Side-chain preferences of a minibinder against an ArsR family regulator

A proline, its ring a small nonpolar landmark on a surface rich in acidic side chains, distinguishes the site considered here on a bacterial transcriptional regulator of the ArsR family. A 71-residue minibinder faces this site with two helices.

The target sequence is: MLNMKQATEHNRTNPAESPGDLMEEKKVSASAQLLSMEILEQAAECLRTLAHPHRLRIVQILLDHEESVGELARACELPSHMVSEHLRLLKDRGFLESRRDGRKVFYSIAEPALASIMHCIEERFGSSQQSPTPHQ

The starting binder sequence is: MSEREKRRAIRRLRKSYIRLVRRFKRRFKEFARKNKGNGGLVAAYRSLYLLLMKYLRRGFIERVREVRAAP

Nothing here is measured in a laboratory: all structures are predicted, and each effect is judged from the computed interface. Every mutant is made from the working design, the best binder so far, and replaces it only when predicted to bind better. All changes are in the binder.

The first mutant, p.Phe24Leu, removes a ring in helix 1 that rests against the target's Ala110 and Pro112. This change likely makes a far poorer binder than the starting design. No reliable pose emerges, so new contacts cannot be assigned. Since leucine is also hydrophobic, the flat shape of the ring may be what matters.

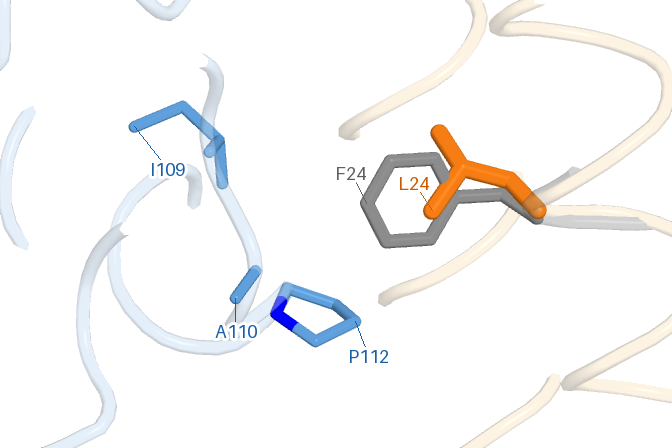
The p.Phe24Leu change, laid onto the earlier pose beside Ile109, Ala110 and Pro112, with the old side chain gray, the new one orange and target residues blue. In every panel, a dashed line is a polar contact in that particular model; the text counts only contacts that most of the models share.

In helix 2, p.Glu62Arg reverses a negative charge lying close to the target's Asp64. The predicted affinity is an improvement, and this mutant becomes the working design. Arg62 forms a salt bridge with Asp64. Turning repulsion into attraction apparently outweighs the loss of a bridge between the binder's Arg63 and the target's Glu67.

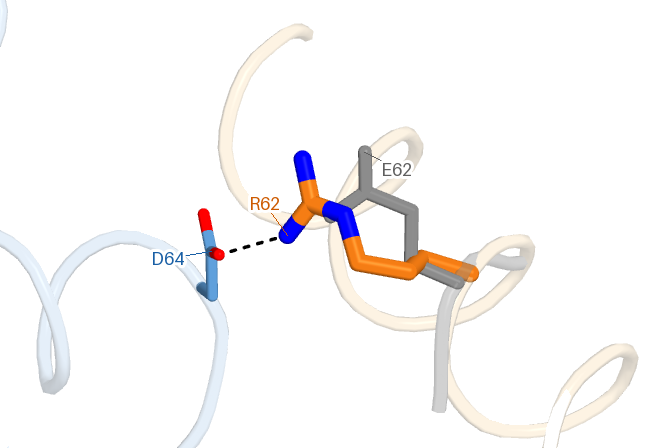
The p.Glu62Arg change beside target Asp64.

The next mutant pairs p.Ser16Glu with p.Tyr49Ala. Ser16 hydrogen-bonds to the target's Glu66, while Tyr49 only grazes its Pro112. With both installed, the binder is expected to prove inferior. Ala49 remains marginal, but Glu16 now sets one carboxylate against another at Glu66. Repulsion is a plausible cause, although the two changes are not separated.

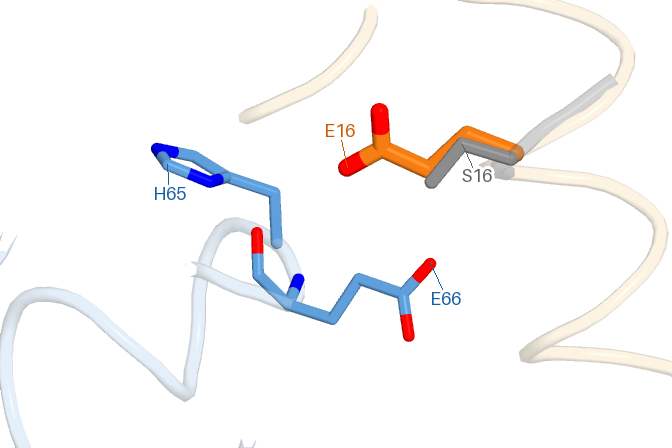
The p.Ser16Glu change near target His65 and Glu66, with the old binder laid onto the new pose.

The change p.Arg58His replaces a helix 2 residue that just reaches the target's Glu122. Carrying it, the binder is essentially unchanged in predicted binding, and Arg58 stays. His58 finds no lasting partner, but there was probably little to lose.

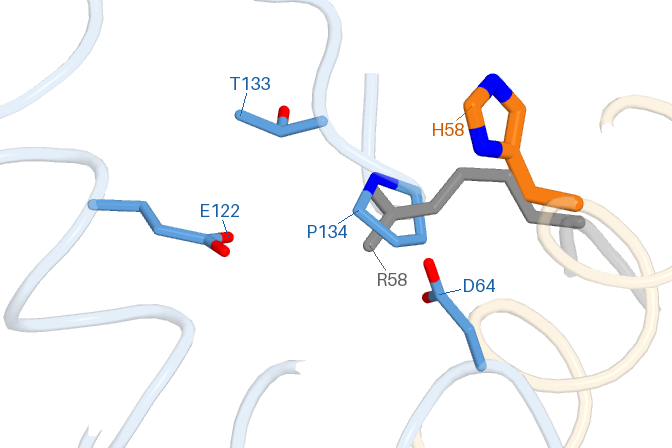
The p.Arg58His change with target Asp64, Glu122, Thr133 and Pro134.

Together, p.Leu20Asn and p.Leu48Tyr replace leucines lying against the target, the first at Glu66 and the second at Pro112 and Ala113. The pair likely gives a much poorer binder than the working design. The complex cannot be placed with confidence, and lost nonpolar contact at position 20, crowding at 48, or both could be responsible.

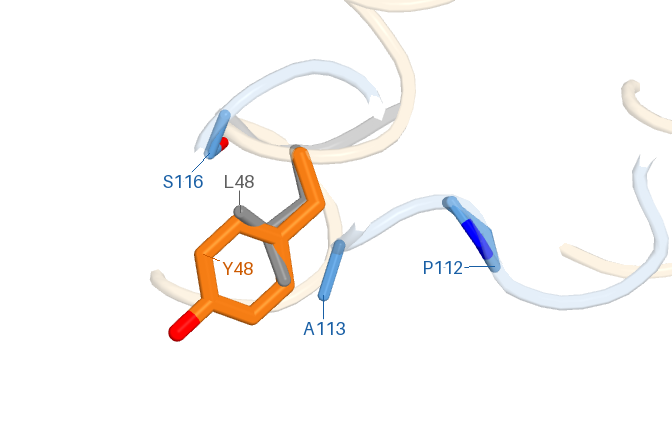
The p.Leu48Tyr change beside target Pro112, Ala113 and Ser116.

The target's Pro112 also meets a helix 2 tyrosine, which p.Tyr45Ala cuts back to a methyl group. Computed affinity declines from that of the working design. Ala45 makes no steady contact, suggesting that the aromatic ring usefully covers the proline, a common pairing in proteins.

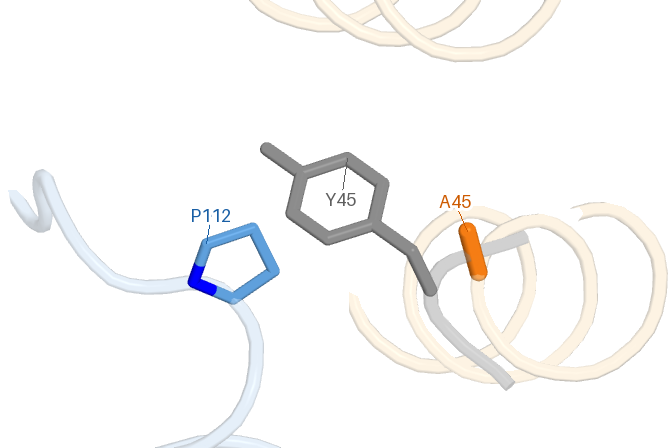
The p.Tyr45Ala change beside target Pro112.

In helix 1, p.Arg27Asn replaces a salt-bridge partner of the target's Glu97. With it installed, the binder is predicted to be inferior. Asn27, short and neutral, loses touch with the target. The binder's Arg23 gains a hydrogen bond to the backbone of target Ile109, but this seems not to offset the missing bridge and the departure of binder Phe24 from target Pro112.

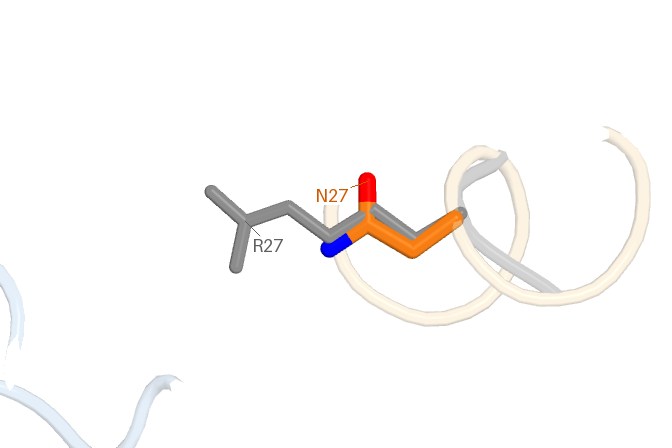
The p.Arg27Asn change, with the old binder laid onto the new pose and no target residue near enough to draw.

Another mutant combines p.Leu51Asn and p.Arg63Asn. Leu51 lies across Ala115, Ser116 and His119 of a target helix, and Arg63 hydrogen-bonds to His65 in a target loop. Carrying both, the binder is severely impaired in modelled binding. No dependable pose is found. Burying a polar amide in place of leucine may be costly, though the loss of Arg63 could also contribute.

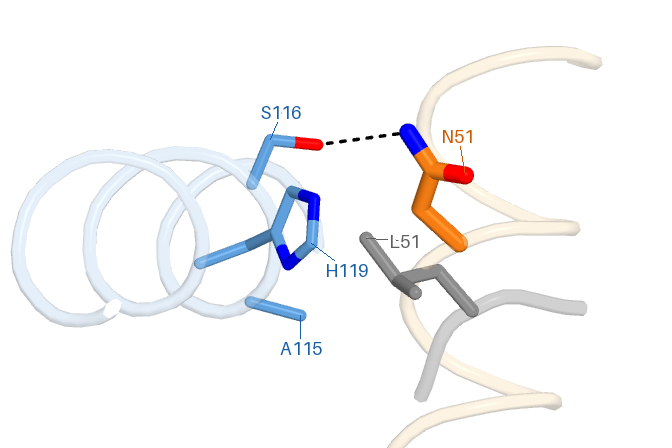
The p.Leu51Asn change beside target Ala115, Ser116 and His119.

The change p.Arg27Tyr puts an aromatic ring in place of the arginine paired with target Glu97. The result is likely a far poorer binder than the working design. Its placement is uncertain. Like asparagine, tyrosine lacks the positive charge, and its rigid bulk may add a further penalty.

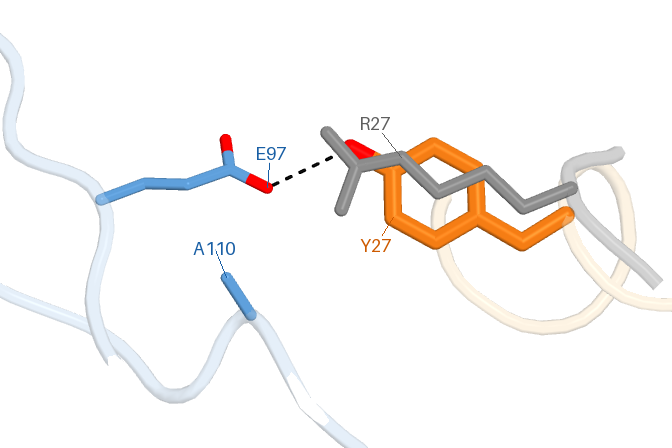
The p.Arg27Tyr change near target Glu97 and Ala110.

In helix 2, p.Tyr55Val shortens a residue that sits among the target's Leu63, Ala115, His119 and Glu122, hydrogen-bonding to Glu122 and the His119 backbone. Predicted affinity falls steeply. Val55 reaches only Leu63 and Ala115, while the binder's Leu48, Leu51 and Arg63 also lose interactions. The tyrosine therefore appears to help seat the whole helix.

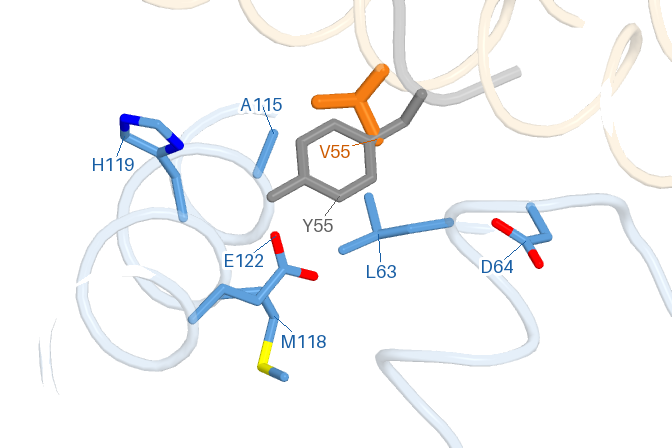
The p.Tyr55Val change among target Leu63, Ala115, His119 and Glu122.

The neighbouring changes p.Arg23Lys and p.Phe24His come together. Arg23 forms a salt bridge with the target's Glu97 and a hydrogen bond with its Ser108, while Phe24 contacts its Ile109, Ala110 and Pro112. With both installed, the binder is expected to prove superior, and it becomes the working design. Lys23 preserves the arginine's interactions, and His24 hydrogen-bonds to the Ile109 backbone. Histidine may suit this spot because, unlike leucine, it keeps a flat ring and adds polarity, but neither change can be credited alone.

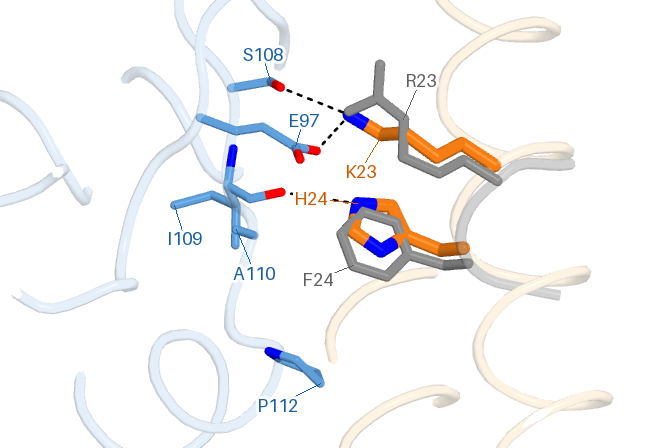
The p.Arg23Lys and p.Phe24His changes with target Glu97, Ser108, Ile109, Ala110 and Pro112.

Next, p.Lys23Glu reverses the charge of the lysine engaging target Glu97 and Ser108. Carrying it, the binder is impaired in predicted binding. Glu23 loses both interactions and brings its negative charge close to Glu97, which suggests that these target strands favor a basic partner.

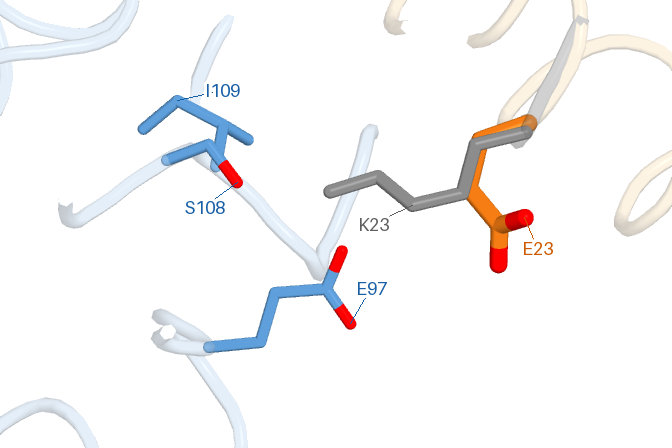
The p.Lys23Glu change beside target Glu97, Ser108 and Ile109.

The change p.Leu51Asn returns, now with p.Phe60Lys. Leu51 still covers the target's Ala115, Ser116 and His119, whereas Phe60 merely brushes its Asp64. This combination likely makes a much poorer binder. Again no trustworthy pose results. Suspicion falls on Asn51, common to both mutants, although it is never examined alone.

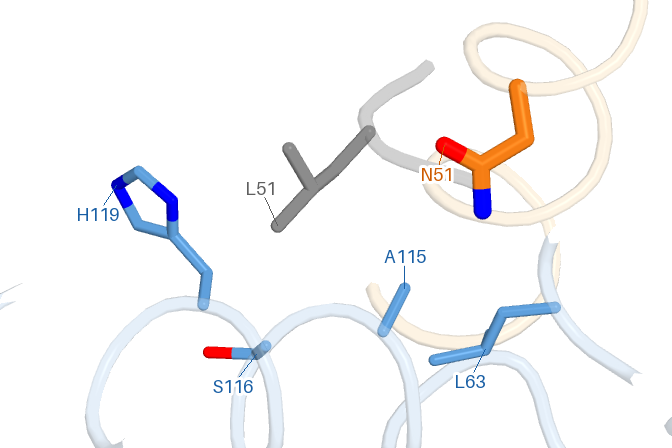
The p.Leu51Asn change, laid onto the earlier pose near target Leu63, Ala115, Ser116 and His119.

The pair p.Tyr55Ala and p.Arg58Tyr alters two partners of target Glu122. Tyr55 hydrogen-bonds to it while lying against target Leu63, Ala115, Met118 and His119, and Arg58 now forms a salt bridge with it. Computed affinity shows a large decline. Ala55 scarcely reaches target Leu63 and Asp64, Tyr58 holds no stable contact, and the binder shifts. A tyrosine one turn along apparently cannot stand in for Tyr55.

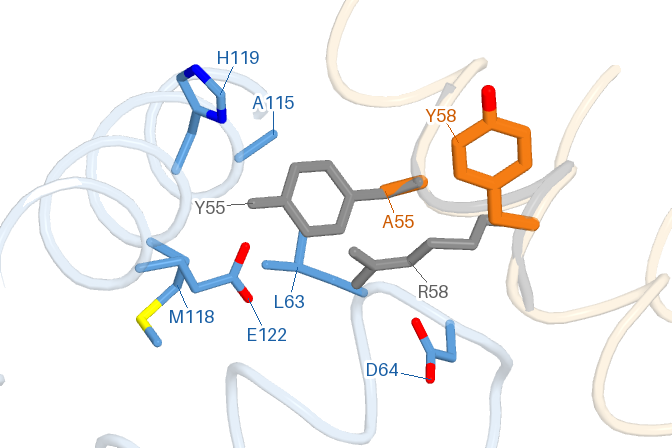
The p.Tyr55Ala and p.Arg58Tyr changes with target Leu63, Asp64, Ala115, Met118, His119 and Glu122.

The change p.Leu56Phe enlarges a helix 2 residue in glancing contact with the target's Leu63, Asp64 and His65. With it installed, the binder is predicted to be about equivalent, and Leu56 is retained. Phe56 settles against Leu63, but the closer contact seems to bring no net benefit.

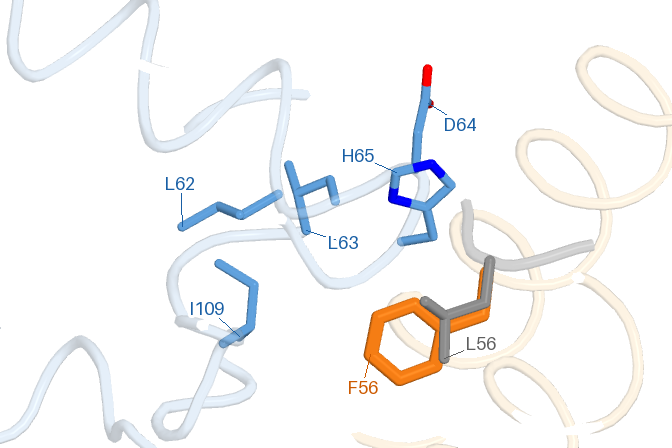
The p.Leu56Phe change near target Leu63, Asp64 and His65.

In the mutant with p.Arg27Lys and p.Leu51Tyr, the old arginine pairs with target Glu97 and the old leucine meets target Ala115, Ser116 and His119. Carrying both, the binder is impaired in modelled binding. Yet Lys27 keeps the salt bridge, and Tyr51 keeps the packing while adding a hydrogen bond to His119. The contacts do not explain this result.

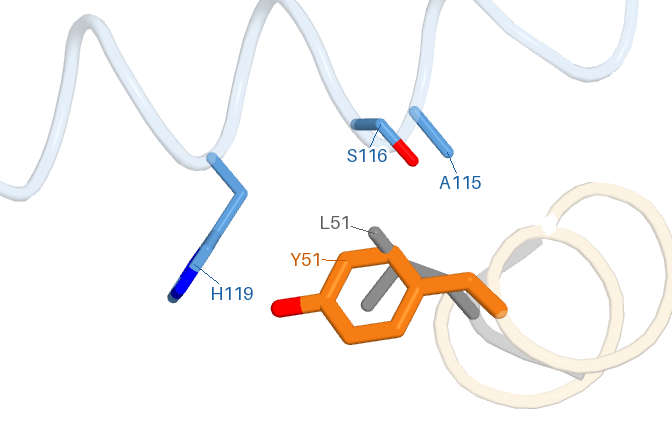
The p.Leu51Tyr change beside target Ala115, Ser116 and His119.

The change p.Tyr55Leu substitutes an aliphatic side chain for the ring that spans from target Leu63 to His119 and Glu122. Expected binding is far poorer than that of the working design. Like valine, Leu55 touches only target Leu63 and Ala115. The binder's Leu51 also parts from His119, and its Arg63 loses the hydrogen bond to target His65. Hydrophobicity alone seems unable to replace tyrosine's reach and hydroxyl group.

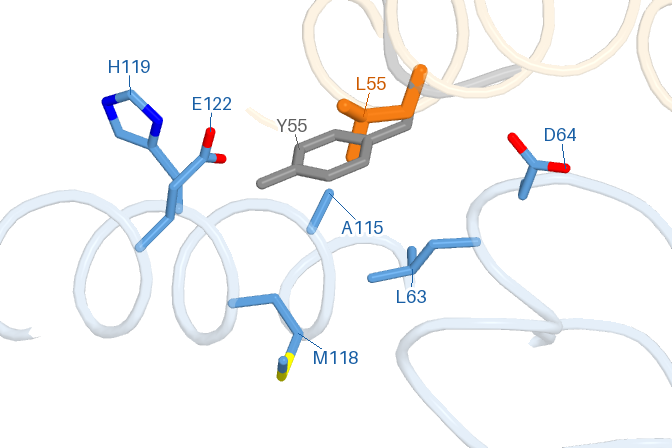
The p.Tyr55Leu change among target Leu63, Ala115, Met118, His119 and Glu122.

In helix 2, p.Leu48Ser places a small polar residue where leucine contacts the target's Pro112 and Ala113. Predicted affinity improves, and the change joins the working design. Ser48 still touches Pro112 and adds a hydrogen bond to target Ser116, which probably more than repays the lost nonpolar surface.

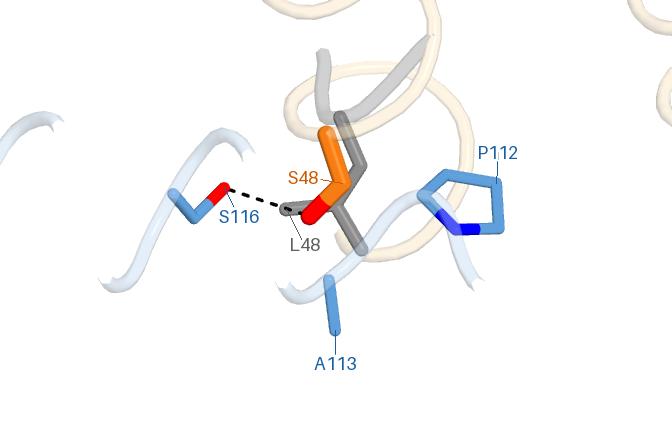
The p.Leu48Ser change beside target Pro112, Ala113 and Ser116.

The change p.Leu56Val shortens the leucine that skims target Leu63, Asp64 and His65. Carrying it, the binder is impaired in predicted binding. Val56 stays peripheral, but helix 1 contacts rearrange: binder Leu20 leaves target Glu66, and binder His24 moves from target Ala110 onto Ile109, ceding its hydrogen bond with that backbone to binder Lys23. As phenylalanine is tolerated here, valine's smaller size or lower helix propensity may alter how the helices sit.

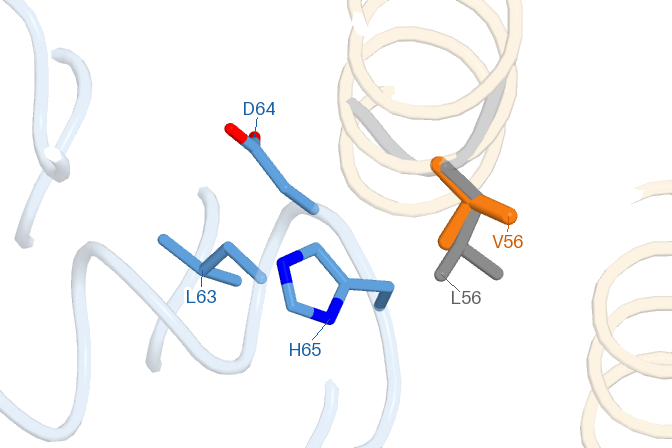
The p.Leu56Val change near target Leu63, Asp64 and His65.

The best design overall carries p.Arg23Lys, p.Phe24His, p.Leu48Ser and p.Glu62Arg, and is predicted to bind far better than the starting design, with a confidently modelled interface.

Its sequence is: MSEREKRRAIRRLRKSYIRLVRKHKRRFKEFARKNKGNGGLVAAYRSSYLLLMKYLRRGFIRRVREVRAAP

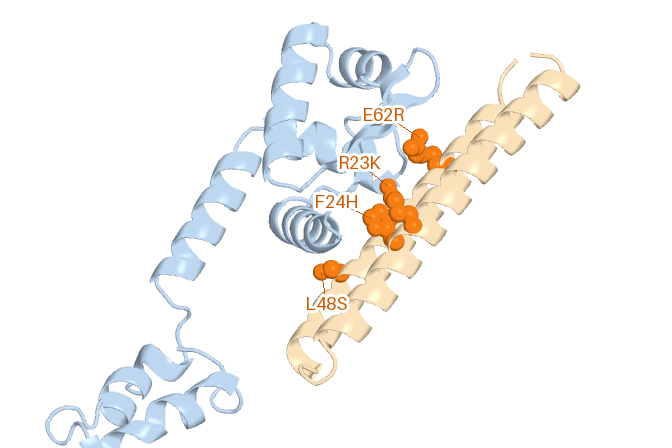
The whole final complex, with the target pale blue, the binder pale orange and side chains that differ from the start as orange spheres.

Against this target, the predictions favor a binder whose second helix is anchored by tyrosine at position 55, reaching the target's His119 and Glu122, with leucine at 51 alongside. Around the target's Pro112 they favor the ring of binder Tyr45 and a small hydrogen-bonding residue at 48, with binder Leu52 completing the packing. Position 24 appears to want a flat ring, and histidine there, together with Lys23, fares best. Around this core, basic side chains suit the target's acids: lysine at 23 and arginine at 27 for Glu97, and arginine at 62 for Asp64.

The predictions disfavor acidic residues facing those carboxylates, aliphatic replacements at 24 or 55, neutral residues at 27, alanine at 45 and valine at 56. On the weaker evidence of paired changes, they also argue against glutamate at 16, asparagine at 51 and tyrosine at 48.